Mutating a minibinder against a Phytophthora GST N-terminal domain-containing protein

Target sequence: MADTTSQQPKLYIYDFCPFSCRARVALGLKKVKYNVIFMAFNDVATPTSLVGTKAAPIFVPVGESPFTESWDVVSYVDKHYGDSPHH

Starting binder: QNPSSSLYKQYKKIFDGLDVLIPLVEKILKAKKKKKENKEEAKIEISKTIKKLEKRIKKFRKEFKEFVKDDKELLKLLENVFNIMLKWGYSQKQ

Folding the sequences together gives this model.
């Protein structure tokens, strides 16, 4: 399936989603390549299947479970990208 | 120098700027949703808030360009974010 070849994290957002801008900026600051997936305004099913409730933005790191809350995305990005893990 | 700092701490000015802009975009959306009885008042409020959004973005373009001038990818990212917010605002005038 096309989704199983995903080598990049995914950011699910609604088309009108100002809080997603925090996540986009954090990802850009760390120079992370990622895919933006747009959800229709009235799409409740997609976010519910990913995080159990209607929410945006939703971030899906490579090989990890989806999660939401824009500040939590900023924290995750800060911790997991663009650093030197041992040195 | 500062050998390491958190993303928030190092780029706090950018995130604070977003915290100014995000409520303006939300205000435009709320004005659009409220207005089946007060269409003319909503149009005025939307237009005024779009102009405020434009003015704040113009100011932040100057500030962030100075702050991040050596990072062309970040400058492009910030421009894309500003343009998305303006697009969202303009879409509500119709």
């Amino acid at each position: 399936m096309a989704d199983t070849t995903s080598q990049q994290p995914k950011l699910y957002i609604y088309d009108f989603c100002p809080f997603s801008c925090r996540a986009r900026v954090a990802l850009g600051l760390k120079k992370v390549k990622y895919n933006v997936i747009f959800m229709a305004f009235n799409d409740v099913a997609t976010p519910t299947s990913l995080v159990g409730t209607k929410a945006a933005p939703i971030f899906v790191p490579v090989g990890e479970s989806p999660f939401t809350e824009s500040w939590d995305v900023v924290s995750y990005v800060d911790k997991h990208y663009g650093d030197s893990p041992h040195h | 120098q500062n050998p390491s700092s958190s993303l928030y701490k190092q780029y706090k000015k950018i995130f604070d700027g977003l915290d100014v802009l995000i409520p303006l975009v939300e205000k435009i959306l709320k004005a659009k949703k409220k207005k089946k009885e007060n269409k003319e008042e909503a149009k005025i409020e939307i237009s005024k808030t779009i102009k405020k959004l434009e003015k704040r973005i113009k100011k932040f373009r100057k500030e962030f360009k100075e702050f991040v001038k050596d990072d062309k990818e970040l400058l492009k990212l910030l421009e894309n974010v500003f343009n998305i917010m303006l697009k969202w605002g303009y879409s509500q005038k119709q």

All structures and effects described here come from computer predictions, and none has been measured.

Variant 1. N2P+M85F is predicted to boost binding over the starting design. Pro2 rests against the target's Trp71, whereas Asn2 had no lasting partner. In binder helix 4, Phe85 keeps methionine's contact with target Cys21 and also reaches Pro18. Both mutations add nonpolar contact, so either could be responsible. This design becomes the reference, the best so far, on which further mutations are made.

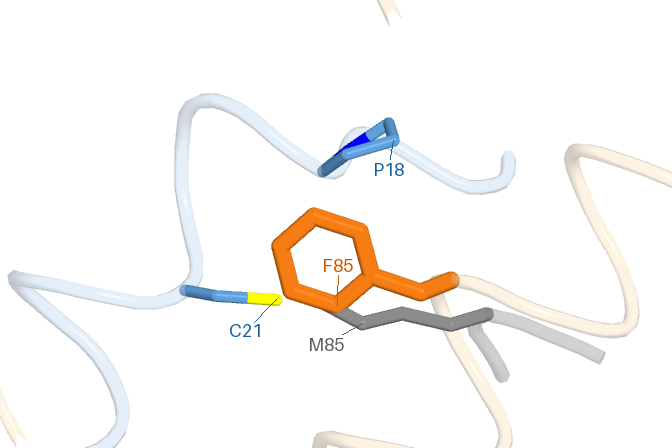
M85F beside target Pro18 and Cys21, with the old side chain gray, the new one orange and target residues blue. In every panel, a dashed line is a polar contact in that particular model; the text counts only contacts that most of the models share.

Variant 2. Q1E+S5R+L7E+L18M is predicted to diminish binding sharply. Leu7, in binder helix 1, lies against target Ala26, Leu29, Lys30 and Asp78, and its backbone hydrogen-bonds to Asp78. Glu7 keeps none of this, and binder positions 5 and 6 also leave Asp78. Met18 preserves leucine's contacts and residue 1 stays marginal, so the likely problem is the release of helix 1.

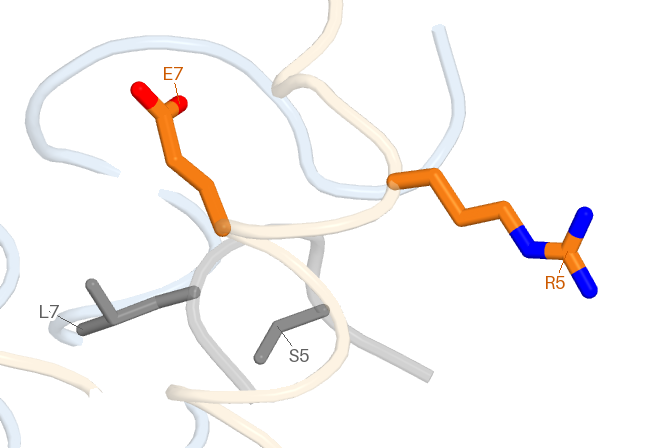
L7E and S5R, with the old binder laid onto the new pose.

Variant 3. R56Q leaves predicted binding essentially unchanged. Neither arginine nor glutamine at this helix 3 position engages the target, which probably explains the indifference. The reference keeps Arg56.

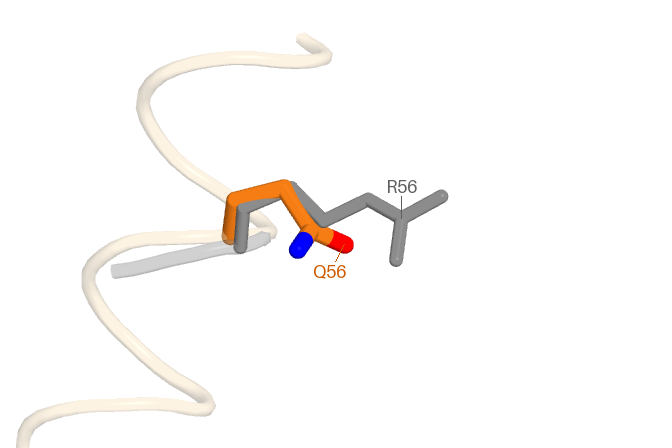
R56Q, with no target residue near enough to draw.

Variant 4. A large drop in predicted binding follows L18M+E26K+L77R+F85R. The binder's Leu77 had covered target Val25 and Gly28, and Phe85 had covered Pro18 and Cys21. Neither arginine holds a contact, and the binder shifts. Lys26 only grazes target Phe19, while Met18 retains its partners. Placing charges against nonpolar surface is a plausible cause.

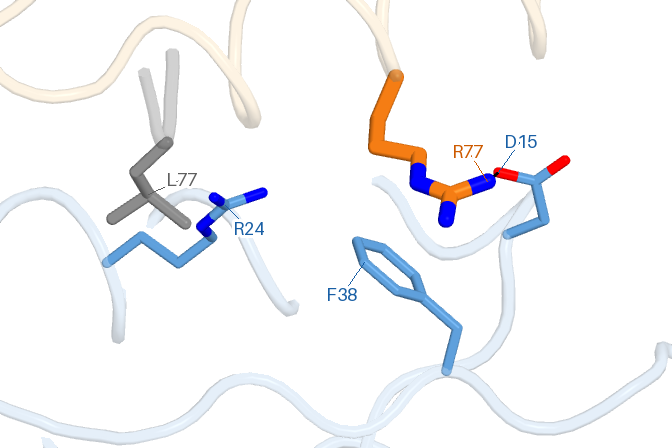
L77R with target Asp15, Arg24 and Phe38, the old binder laid onto the new pose.

Variant 5. D19F is predicted to diminish binding. Asp19, in binder helix 2, forms a salt bridge with target Arg22, whereas phenylalanine merely brushes that residue. As the only mutation, it suggests that the charge pair is worth more here than added hydrophobic bulk.

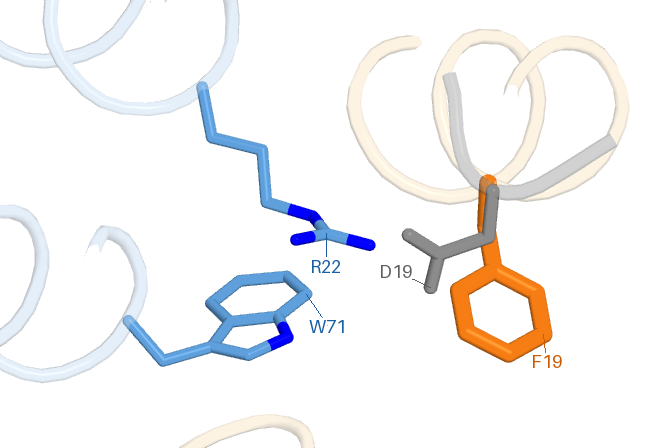
D19F near target Arg22 and Trp71.

Variant 6. With Q1S, predicted binding stays about level. The binder's first residue only skims target Trp71 with either side chain, so there seems little to lose. Gln1 stays.

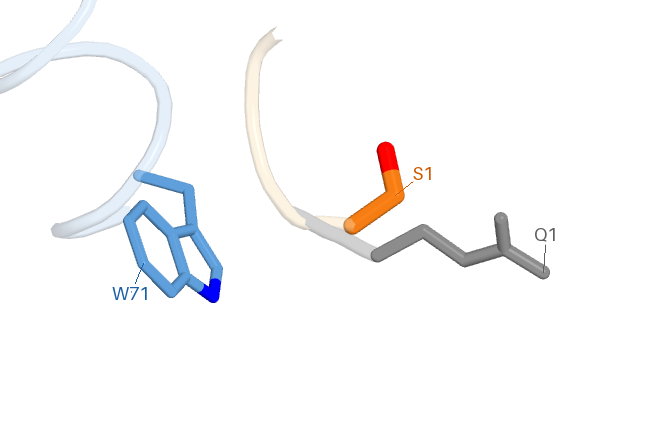
Q1S near target Trp71.

Variant 7. I14M+D19S+K87L+S91D is predicted to diminish binding. Met14 makes fuller contact with target Val25 than isoleucine did, but Ser19 offers target Arg22 a hydrogen bond in place of a salt bridge. Leu87 gives up lysine's contact with target Phe16, and position 91 remains unengaged. The result fits a preference for negative charge at 19, although other losses accompany it.

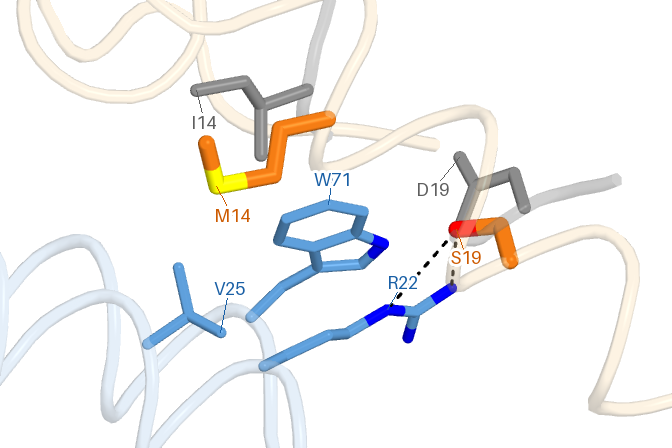
D19S and I14M with target Arg22, Val25 and Trp71.

Variant 8. S6A+I14F+F15L+F85Y is predicted to diminish binding greatly. No reliable placement of the binder emerges, so only the old contacts can guide us. Ser6 hydrogen-bonds to target Asp78, partly through a hydroxyl that alanine lacks. Phe15 spans target Val25, Ala26, Leu29, Trp71 and Val74, a hydrophobic patch that leucine may fill less well. The added bulk at 14 or hydroxyl at 85 could also contribute.

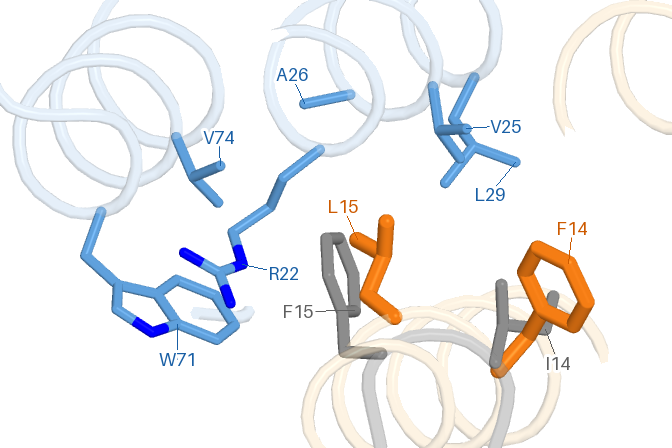
F15L and I14F with target Arg22, Val25, Ala26, Leu29, Trp71 and Val74.

Variant 9. Predicted binding falls with L7N+E26W+N80E+W88Y. Glu80 gains a salt bridge to target Arg24, Tyr88 hydrogen-bonds to the backbone of target Phe16 and Cys17, and Trp26 stays against target Phe19. However, Asn7 loses leucine's contacts, the binder's Ser5 and Ser6 leave Asp78, and the pose moves. The new polar bonds apparently cannot make up for detaching helix 1.

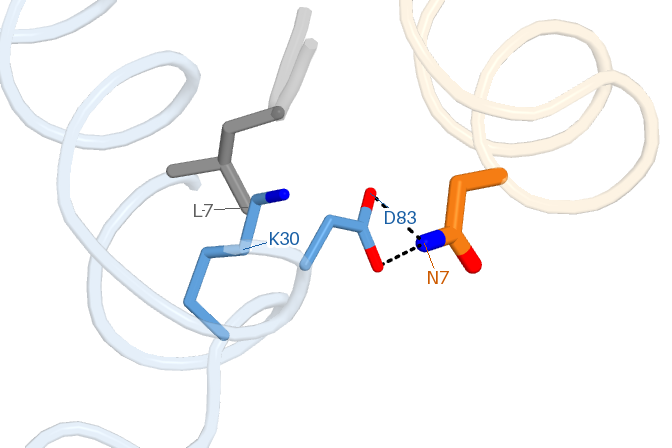
L7N with target Lys30 and Asp83, the old binder laid onto the new pose.

Variant 10. Q1S+L7N+Y11L+F85K is predicted to diminish binding severely, and the binder's position becomes uncertain. Q1S was neutral alone, which points toward the other mutations. The binder's Leu7 and Tyr11 both met target Leu29, while Phe85 met Pro18 and Cys21. Disturbing both nonpolar regions at once may leave too little to hold the pose.

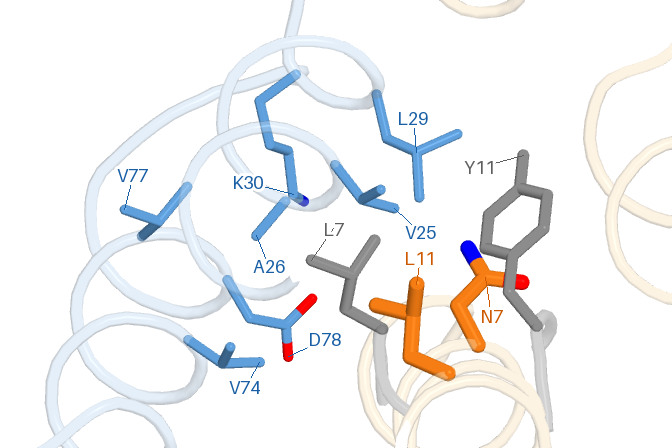
L7N and Y11L with nearby target residues, including Ala26, Leu29, Lys30 and Asp78.

Variant 11. F85L makes little difference to predicted binding. Leu85 keeps target Cys21 but loses Pro18, which the binder's Ile22 now touches, and binder Trp88 gains contacts with target Asp15 and Cys17. These adjustments may compensate. An aromatic ring thus seems optional at 85, though the reference retains Phe85.

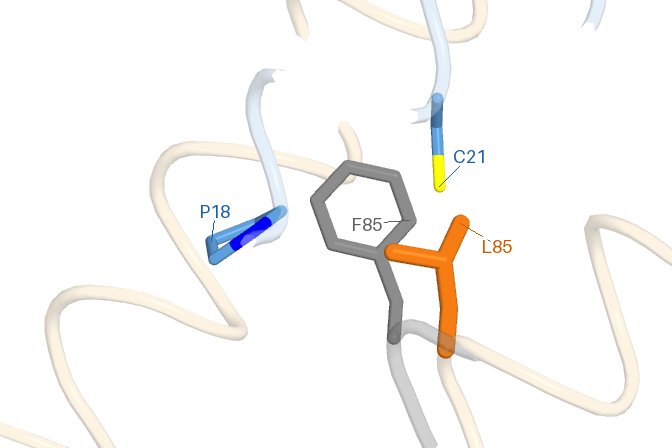
F85L beside target Pro18 and Cys21.

Variant 12. P23A is predicted to boost binding. Neither residue has a steady target contact, and a salt bridge appearing elsewhere, between binder Asp71 and target Lys31, is no clear explanation. Proline lacks the backbone NH needed for helical hydrogen bonding, so alanine may steady helix 2, which carries much of the interface. This variant is the new reference.

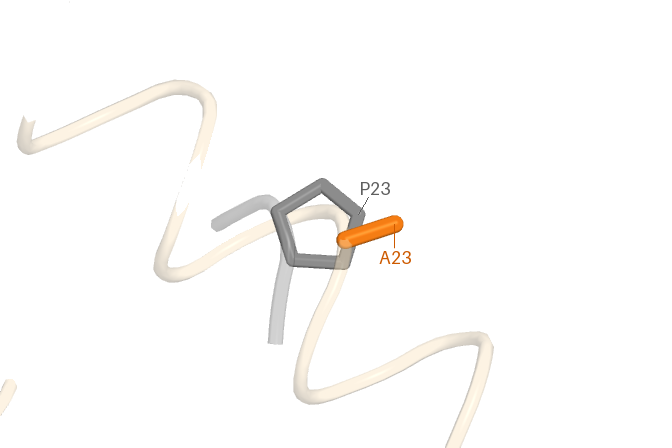
P23A, with no target residue near enough to draw.

Variant 13. Predicted binding rises with P3K+E73D+L74M+I84V. Met74 adds target Gly28 to leucine's contact with Leu29. Val84 trades target Arg24 for Pro18 while keeping Phe16, Cys17 and Cys21, and the binder's Leu77 and Asn80 now engage Arg24. Lys3 lies against target Trp71 as proline did, while the shorter Asp73 loses glutamate's salt bridge to target Lys31. Helix 4 may fit better overall, but no mutation can be singled out. All four enter the reference.

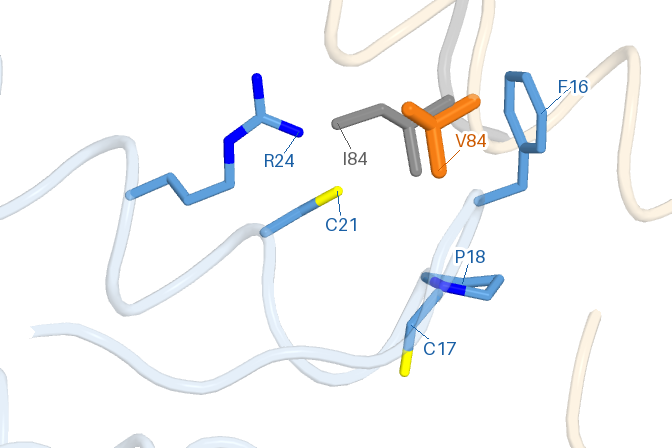
I84V with target Phe16, Cys17, Pro18, Cys21 and Arg24.

Variant 14. L7D+E26L is predicted to diminish binding. Leu26 touches target Phe19 as glutamate did, but Asp7 abandons the site around target Ala26, Leu29, Lys30 and Asp78. A short, charged side chain probably suits this site poorly, being unable to cover its nonpolar surface and liable to be repelled by Asp78.

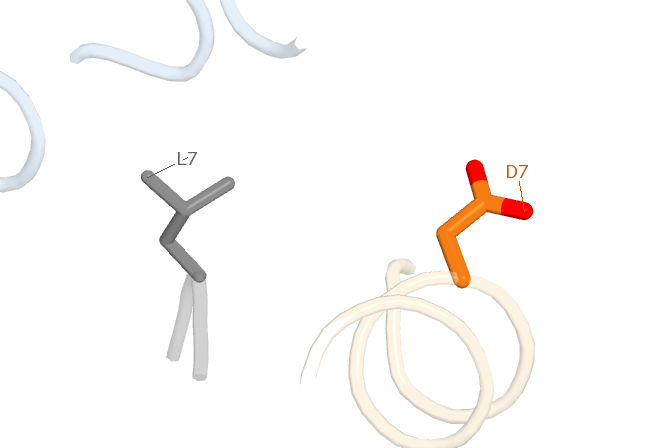
L7D, with the old binder laid onto the new pose.

Variant 15. N80E+W88F has no appreciable effect on predicted binding. Glu80 turns a hydrogen bond with target Arg24 into a salt bridge, and Phe88 meets target Pro18 as tryptophan did. Both swaps may be tolerated, or their effects may cancel. Neither is carried forward.

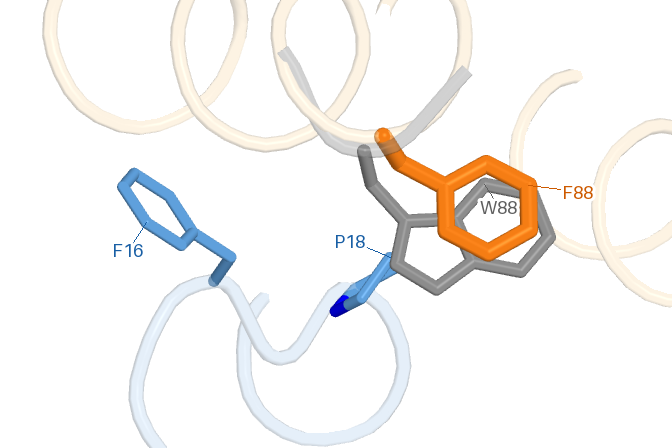
W88F near target Phe16 and Pro18.

Variant 16. L7A+L77Q is predicted to diminish binding substantially. Gln77 stays against target Arg24 and adds hydrogen bonds to its backbone and to target Tyr34, but the binder's Asn80 loses its bond to Arg24. Ala7 holds none of leucine's contacts, suggesting that this position needs size as well as nonpolar character. The glutamine may share the blame.

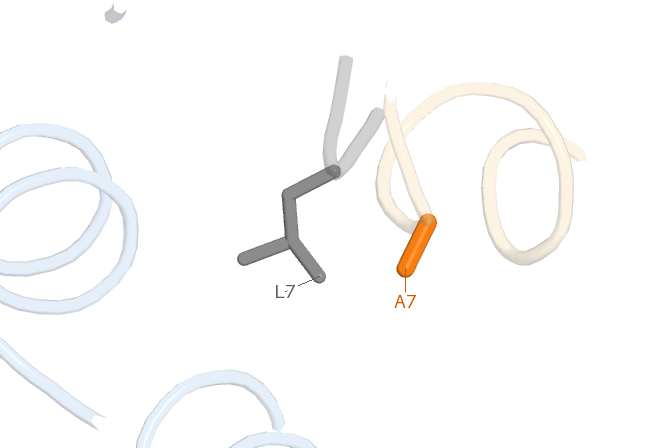
L7A, with the old binder laid onto the new pose.

The best design is variant 13, which carries N2P+P3K+P23A+E73D+L74M+I84V+M85F. Its predicted binding is far better than that of the start, and its interface is modelled with confidence.

Final binder: QPKSSSLYKQYKKIFDGLDVLIALVEKILKAKKKKKENKEEAKIEISKTIKKLEKRIKKFRKEFKEFVKDDKDMLKLLENVFNVFLKWGYSQKQ

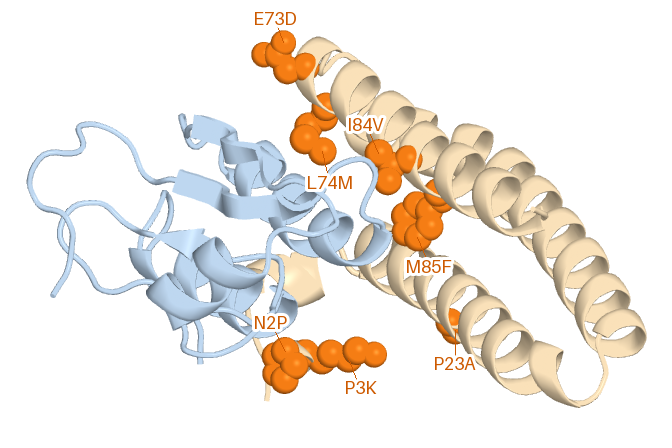
The final complex, with the target pale blue, the binder pale orange and side chains that differ from the start as orange spheres.

The predictions favor a largely nonpolar interface with a few well-placed polar partners. Around target Ala26 and Leu29, they favor keeping binder Leu7 and Phe15, with the neighboring Ser6 bonded to target Asp78. Every variant replacing Leu7 fares worse, although each carries other mutations too. Opposite target Arg22, they favor the negative charge of Asp19, and alanine is preferred to proline at 23 in the same helix.

Along helix 4, the favored design presents hydrophobic side chains: Met74 to target Gly28 and Leu29, Leu77 to Arg24, Val84 to the stretch from Phe16 to Cys21, and Phe85 to Pro18 and Cys21. Leucine serves about as well at 85, and positions 1 and 56 tolerate the swaps tried. The changes to avoid appear to be small or polar residues at 7, loss of the acid at 19, and charged or polar residues at 77 and 85, even where they bring new hydrogen bonds.